Edits to a minibinder against GABARAP

The starting design is a helical, 63-residue minibinder that sits against GABA type A receptor-associated protein (GABARAP) through its first, third and fourth helices. All structures and binding outcomes here are computer predictions, not measurements.

Target: MKFVYKEEHPFEKRRSEGEKIRKKYPDRVPVIVEKAPKARIGDLDKKKYLVPSDLTVGQFYFLIRKRIHLRAEDALFFFVNNVIPPTSATMGQLYQEHHEEDFFLYIAYSDESVYGLRSCCP

Starting design: QEEEEEEEAIMRRLLRIFAPYLPPSIISFFRSGSGSRKERKRMRKEMLEMFLEFLDWGKEEEQ

The binder's first helix lays I10, L14, I17 and F18 across a largely hydrophobic surface that includes target P52, L55, F62 and L63. Its third helix runs from target K66 and R67 to the strand carrying L50, where binder L55 forms a backbone hydrogen bond. In the fourth helix, W57 nestles among target I21, P30, K48 and F104.

Once L to I at position 48 is made, the binder is predicted to grip the target more tightly than the starting design does. In the third helix, leucine touches target K66, while isoleucine also reaches F62. Branching nearer the backbone may fit this surface better, and binder E7 and M11 now meet target F62 too. The edit is kept.

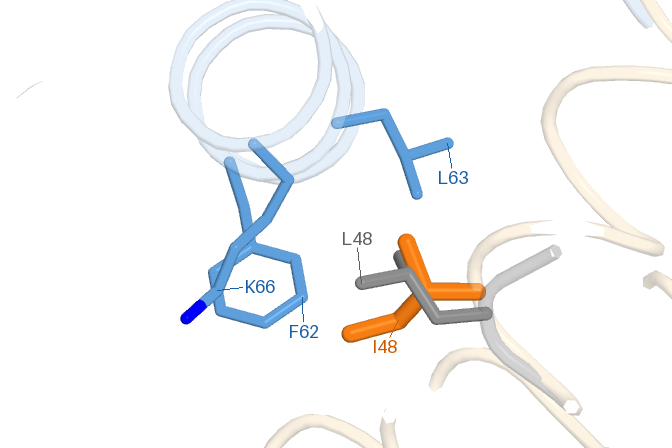
L to I at position 48, with the old side chain gray, the new one orange, and target F62, L63 and K66 blue. Each close-up shows one of several predicted models, with close polar atoms joined by dashes; the description keeps to bonds found in a majority of the models.

The variant with L to V at position 14 and F to D at position 51 shows greatly reduced predicted binding. L14 lay against target Q59, F62 and L63, and F51 against L63. The variant cannot be placed reliably, so its contacts are unknown, but a shorter side chain and a new charge plausibly spoil this hydrophobic patch. Both edits are dropped.

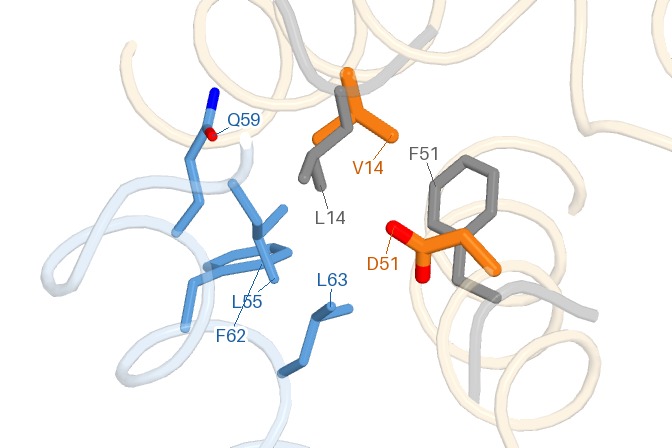
L to V at position 14 and F to D at position 51, laid onto the earlier pose beside target L55, Q59, F62 and L63.

If F to V at position 18, W to L at position 57 and E to A at position 60 are introduced, the predicted verdict is severe impairment. Valine loses the ring's hold on target P52, L55 and L63. Leucine retains the backbone bond to target K48 but leaves E17, P30 and F104, and alanine gives up polar links to target K24 and Y25. No single edit can be blamed, and none is kept.

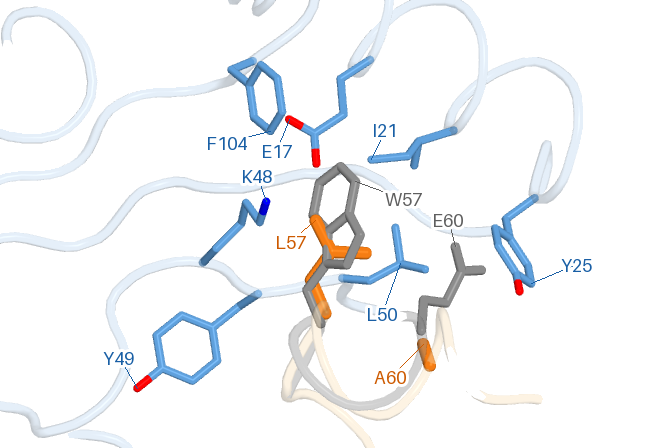
W to L at position 57 and E to A at position 60, near target I21, Y25, K48 and F104.

For P to G at position 20 with F to L at position 30, the computed outcome against the best design so far is a loss. Neither position holds a steady contact before or after, so the interface offers no explanation. The binder's own fold may suffer, and both edits are discarded.

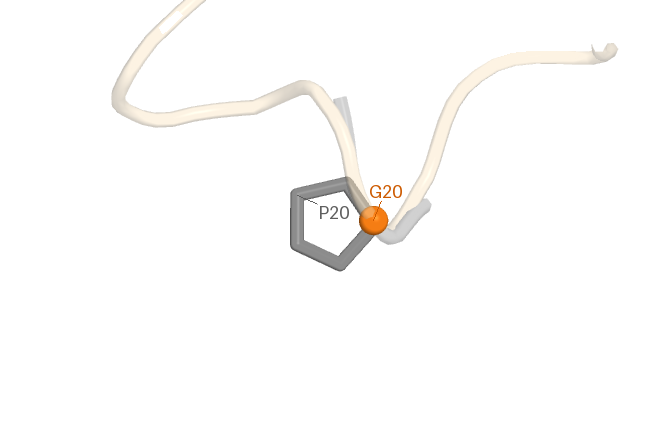
P to G at position 20, with no target residue close enough to draw.

F to V at position 51 is predicted to disfavor complex formation. Valine still touches target L63, as phenylalanine did, but binder F18 no longer does. The larger ring may support neighboring side chains, and it stays.

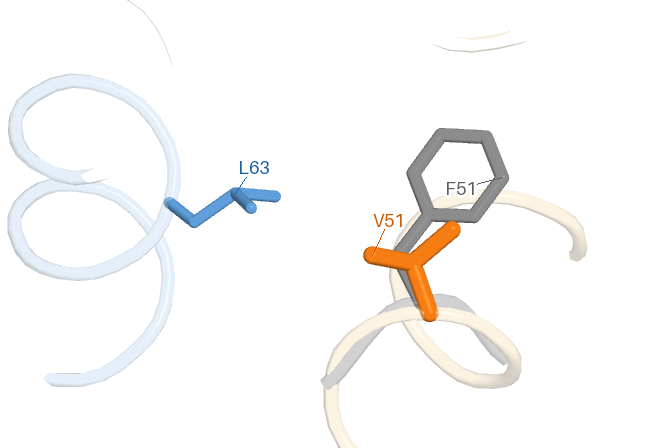
F to V at position 51, beside target L63.

Once E to D at position 4 and L to F at position 52 are made, the binder is expected to grip more tightly than the best design so far. Position 4 has no lasting contact either way. At 52, phenylalanine keeps leucine's contacts with target L63 and R67 and adds Y49 and I64. Fuller packing is the likelier cause, although the edits come together. Both carry forward.

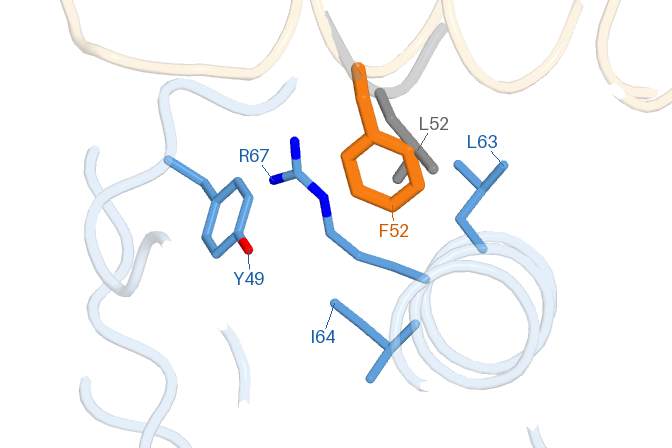
L to F at position 52, among target Y49, L63, I64 and R67.

The variant with F to D at position 18 and Q to L at position 63 shows sharply reduced modelled binding. Aspartate abandons the ring's contacts with target L55 and L63, and binder L14 slips off target Q59 and F62. Binder position 63 stays disengaged, so the probable problem is a charge facing nonpolar surface. Neither edit is kept.

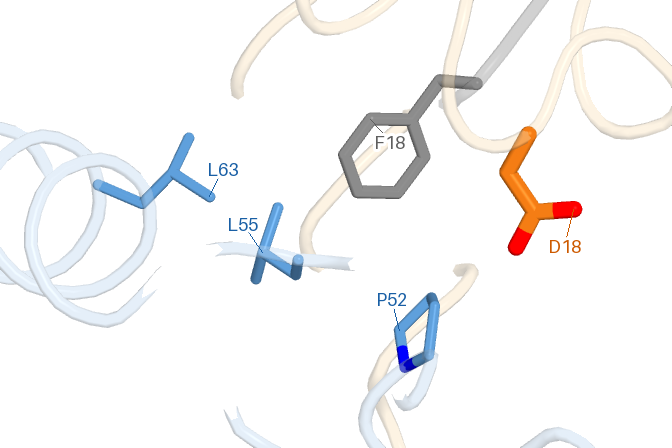
F to D at position 18, near target P52, L55 and L63.

If D to F at position 56 and E to V at position 60 are introduced, the predicted verdict is essentially no change. Phenylalanine trades a salt bridge with target R67 for contact with K46, Y49 and R67. Valine loses a hydrogen bond to target Y25 but rests against Y25 and L50. New packing may offset the lost polar bonds, and the edits are set aside.

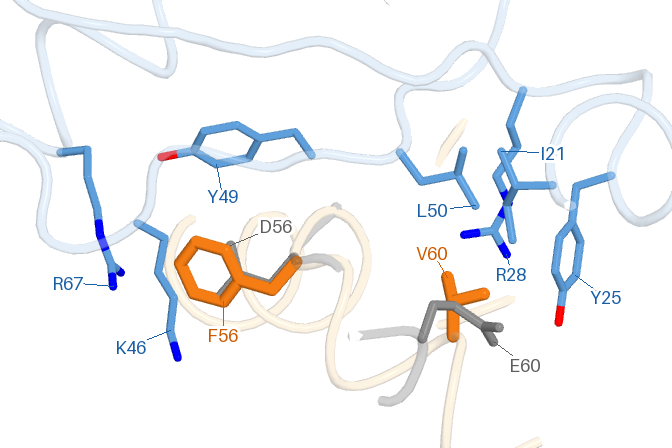
D to F at position 56 and E to V at position 60, near target Y25, K46, Y49, L50 and R67.

For I to M at position 10, I to L at position 48 and F to Y at position 54, the computed outcome is a wash. Methionine adds target Q59 to its F62 contact, and tyrosine adds hydrogen bonds to target R28. Leucine, however, lets go of target F62 and L63. Since leucine fared worse here before, it may cancel gains elsewhere. The variant is not adopted.

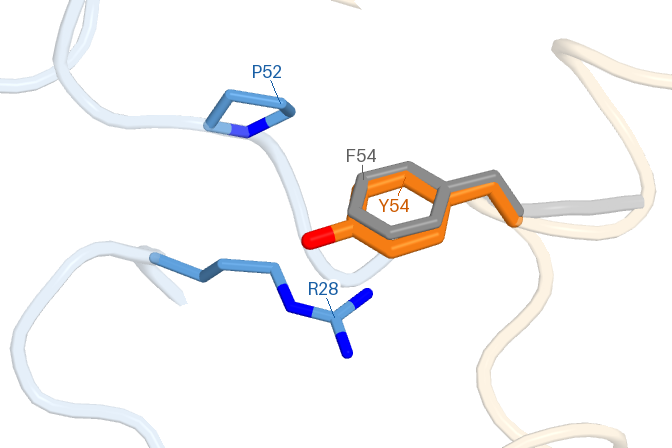
F to Y at position 54, beside target R28 and P52.

Together, F to Y at position 54 and E to A at positions 60 and 61 are predicted to favor complex formation. Tyrosine keeps a ring against target R28 and P52 while hydrogen bonding to R28. A60 bonds to target Y25 through its backbone, and position 61 remains peripheral. Binder E49 now pairs with target R67, while D56 switches to target K46. The credit cannot be divided, and all the edits are kept.

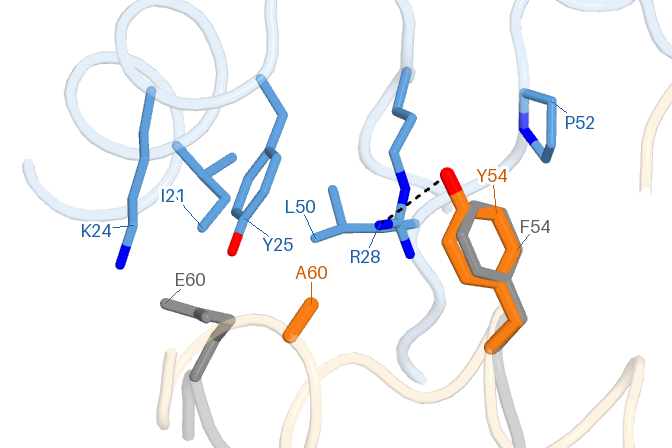
F to Y at position 54 and E to A at position 60, near target K24, Y25, R28 and P52.

Once I to M at position 17 and I to V at position 48 are made, the predicted grip is looser than that of the best design so far. Methionine adds target D54, but neighboring binder F18 loses target P52 and L55, perhaps through crowding. The smaller valine falls short of target F62. Either could matter, and both isoleucines stay.

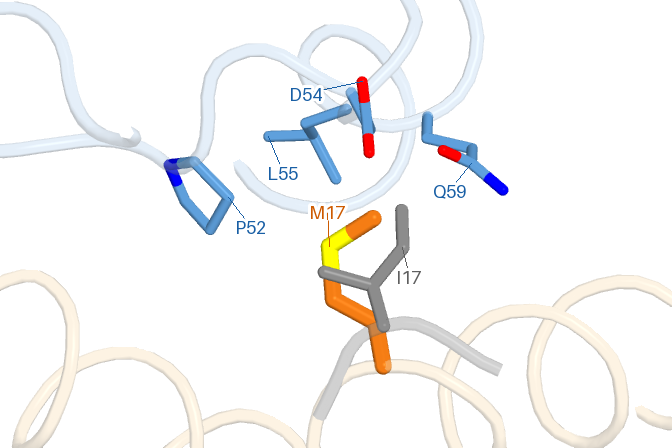
I to M at position 17, near target P52, D54, L55 and Q59.

The variant with D to A at position 56 and W to A at position 57 shows reduced predicted binding. A56 touches target K46 but cannot form the salt bridge. A57 vacates the pocket around target I21, P30 and F104 and loses the backbone bond to K48. A methyl group seems too small an anchor, though the lost charge may also count. Both edits are dropped.

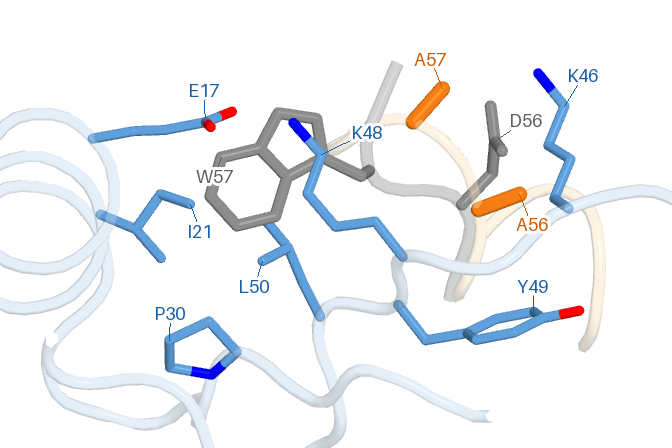
D to A at position 56 and W to A at position 57, near target I21, P30, K46 and K48.

If I to M at position 10 and W to L at position 57 are introduced, the predicted verdict is improvement. The longer methionine reaches target Q59 as well as F62. Leucine gives up target E17 and F104 but preserves the other pocket contacts and the backbone bond to K48. Tryptophan is therefore dispensable here, although which edit brings the gain is unresolved. Both carry forward.

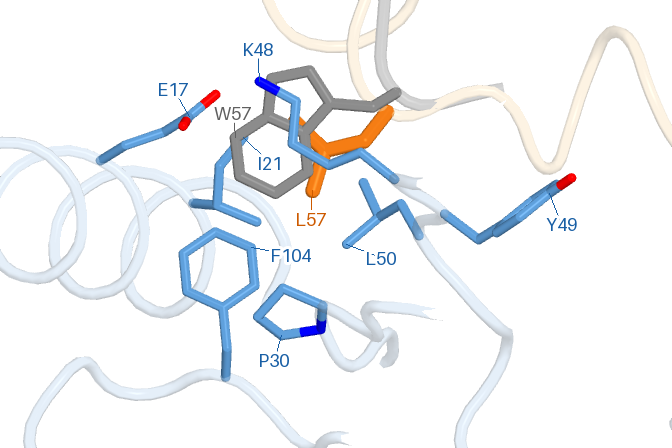
W to L at position 57, among target E17, I21, P30, K48 and F104.

For I to N at position 17, L to Y at position 55 and A to L at position 61, the computed outcome is a large loss. Asparagine exchanges nonpolar contact with target P52 and L55 for hydrogen bonds to D54. Tyrosine spreads from target V51 onto P52, L55 and L63, and leucine settles against target E17 and I21. Binder F18 and L57 each lose some contact, suggesting that added bulk disturbs the existing fit. None of the edits is kept.

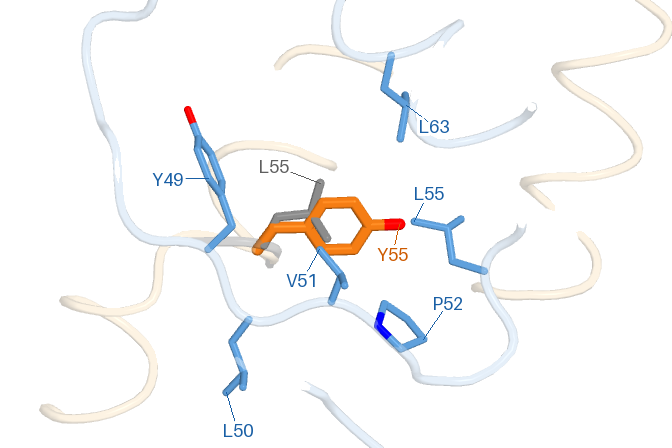
L to Y at position 55, near target L50, V51, P52, L55 and L63.

E to D at both positions 7 and 49 is expected to leave complex formation about the same. The shorter acids preserve their respective salt bridges with target K66 and R67, whose flexible side chains can probably adjust. The glutamates remain.

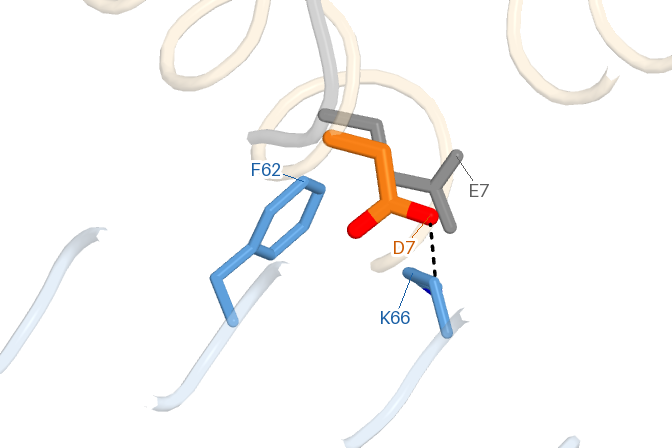
E to D at position 7, beside target F62 and K66.

Once S to A at position 34 and F to L at position 52 are made, the binder is predicted to hold the target more loosely. Position 34 makes no stable contact in either form, while leucine loses target Y49 and I64. This mirrors the earlier gain and strengthens the case for a ring at 52. Both edits are discarded.

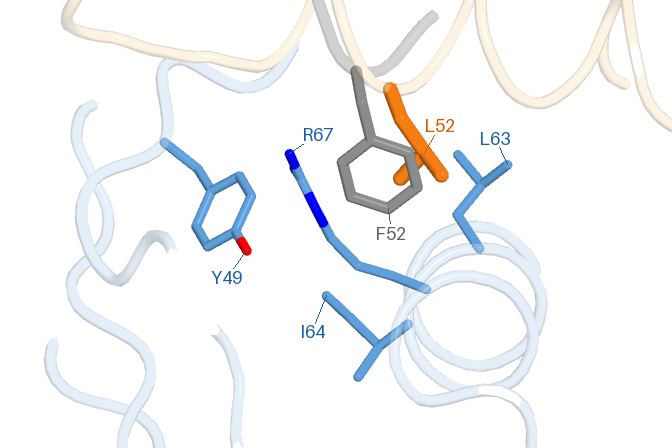
F to L at position 52, among target Y49, L63, I64 and R67.

The variant with I to L at position 48 and L to I at position 55 shows reduced modelled binding. L48 again loses target F62 and L63. I55 keeps the backbone bond to target L50 and touches Y49 as well as V51. Earlier results cast suspicion on position 48, without clearing 55. Neither edit is kept.

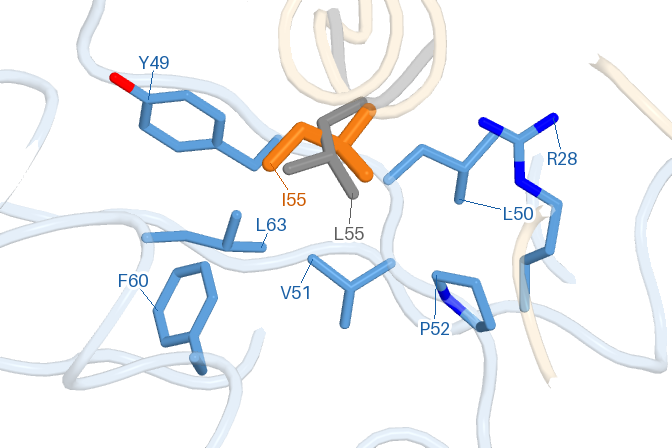
L to I at position 55, near target Y49, L50 and V51.

If I to G at position 17 and L to R at position 57 are introduced, the predicted verdict is severe impairment. Glycine loses target P52 and L55 and may weaken the helix. Arginine forms a salt bridge with target E17, but loses the backbone bond to target K48 and brings a positive charge near that lysine. Both edits plausibly hurt, and both are dropped.

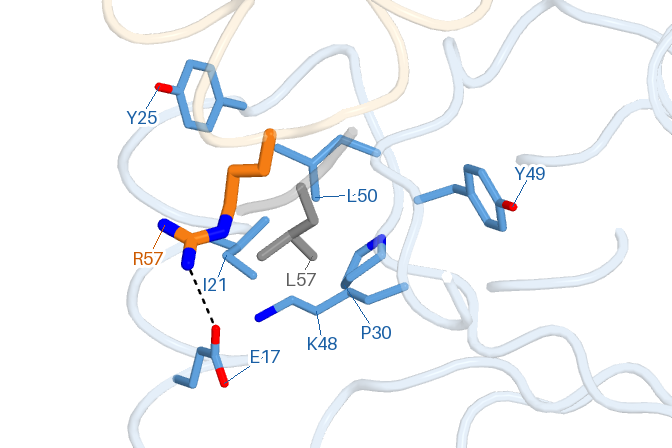
L to R at position 57, near target E17, I21, P30 and K48.

The best design overall carries D4, M10, I48, F52, Y54, L57, A60 and A61. It has a confidently modelled interface and is predicted to bind far better than the starting design.

Final design: QEEDEEEEAMMRRLLRIFAPYLPPSIISFFRSGSGSRKERKRMRKEMIEMFFEYLDLGKAAEQ

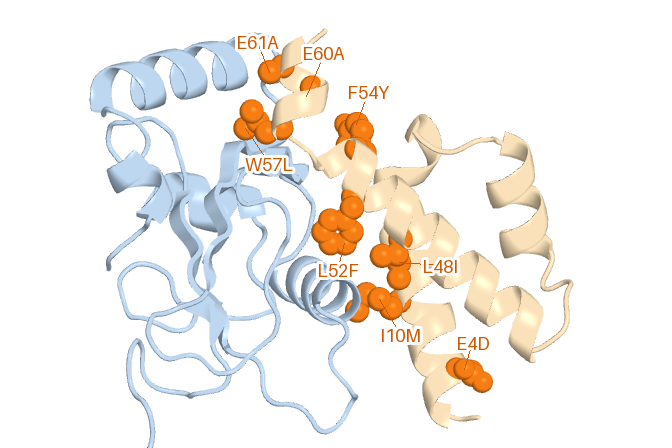
The final complex, with the target pale blue, the binder pale orange, and side chains that differ from the start as orange spheres.

For this target, the predictions favor hydrophobic binder residues at positions 10, 14, 17 and 18, covering target P52, L55, F62 and L63. Beside them, they favor isoleucine at 48 and phenylalanine at 51 and 52. Binder L55 and L57 supply backbone bonds to target L50 and K48, and the pocket at position 57 accepts leucine or tryptophan. Around this core, the favored design sets Y54 against target R28, and acids at 7, 49 and 56 against target K66, R67 and K46.

Although the evidence mostly comes from combined edits, the predictions argue against charge at binder positions 18, 51 and 57, very small or polar residues at 17, alanine at 57, and extra bulk at 55. They favor a close nonpolar fit with intact backbone pairing over simply adding contacts.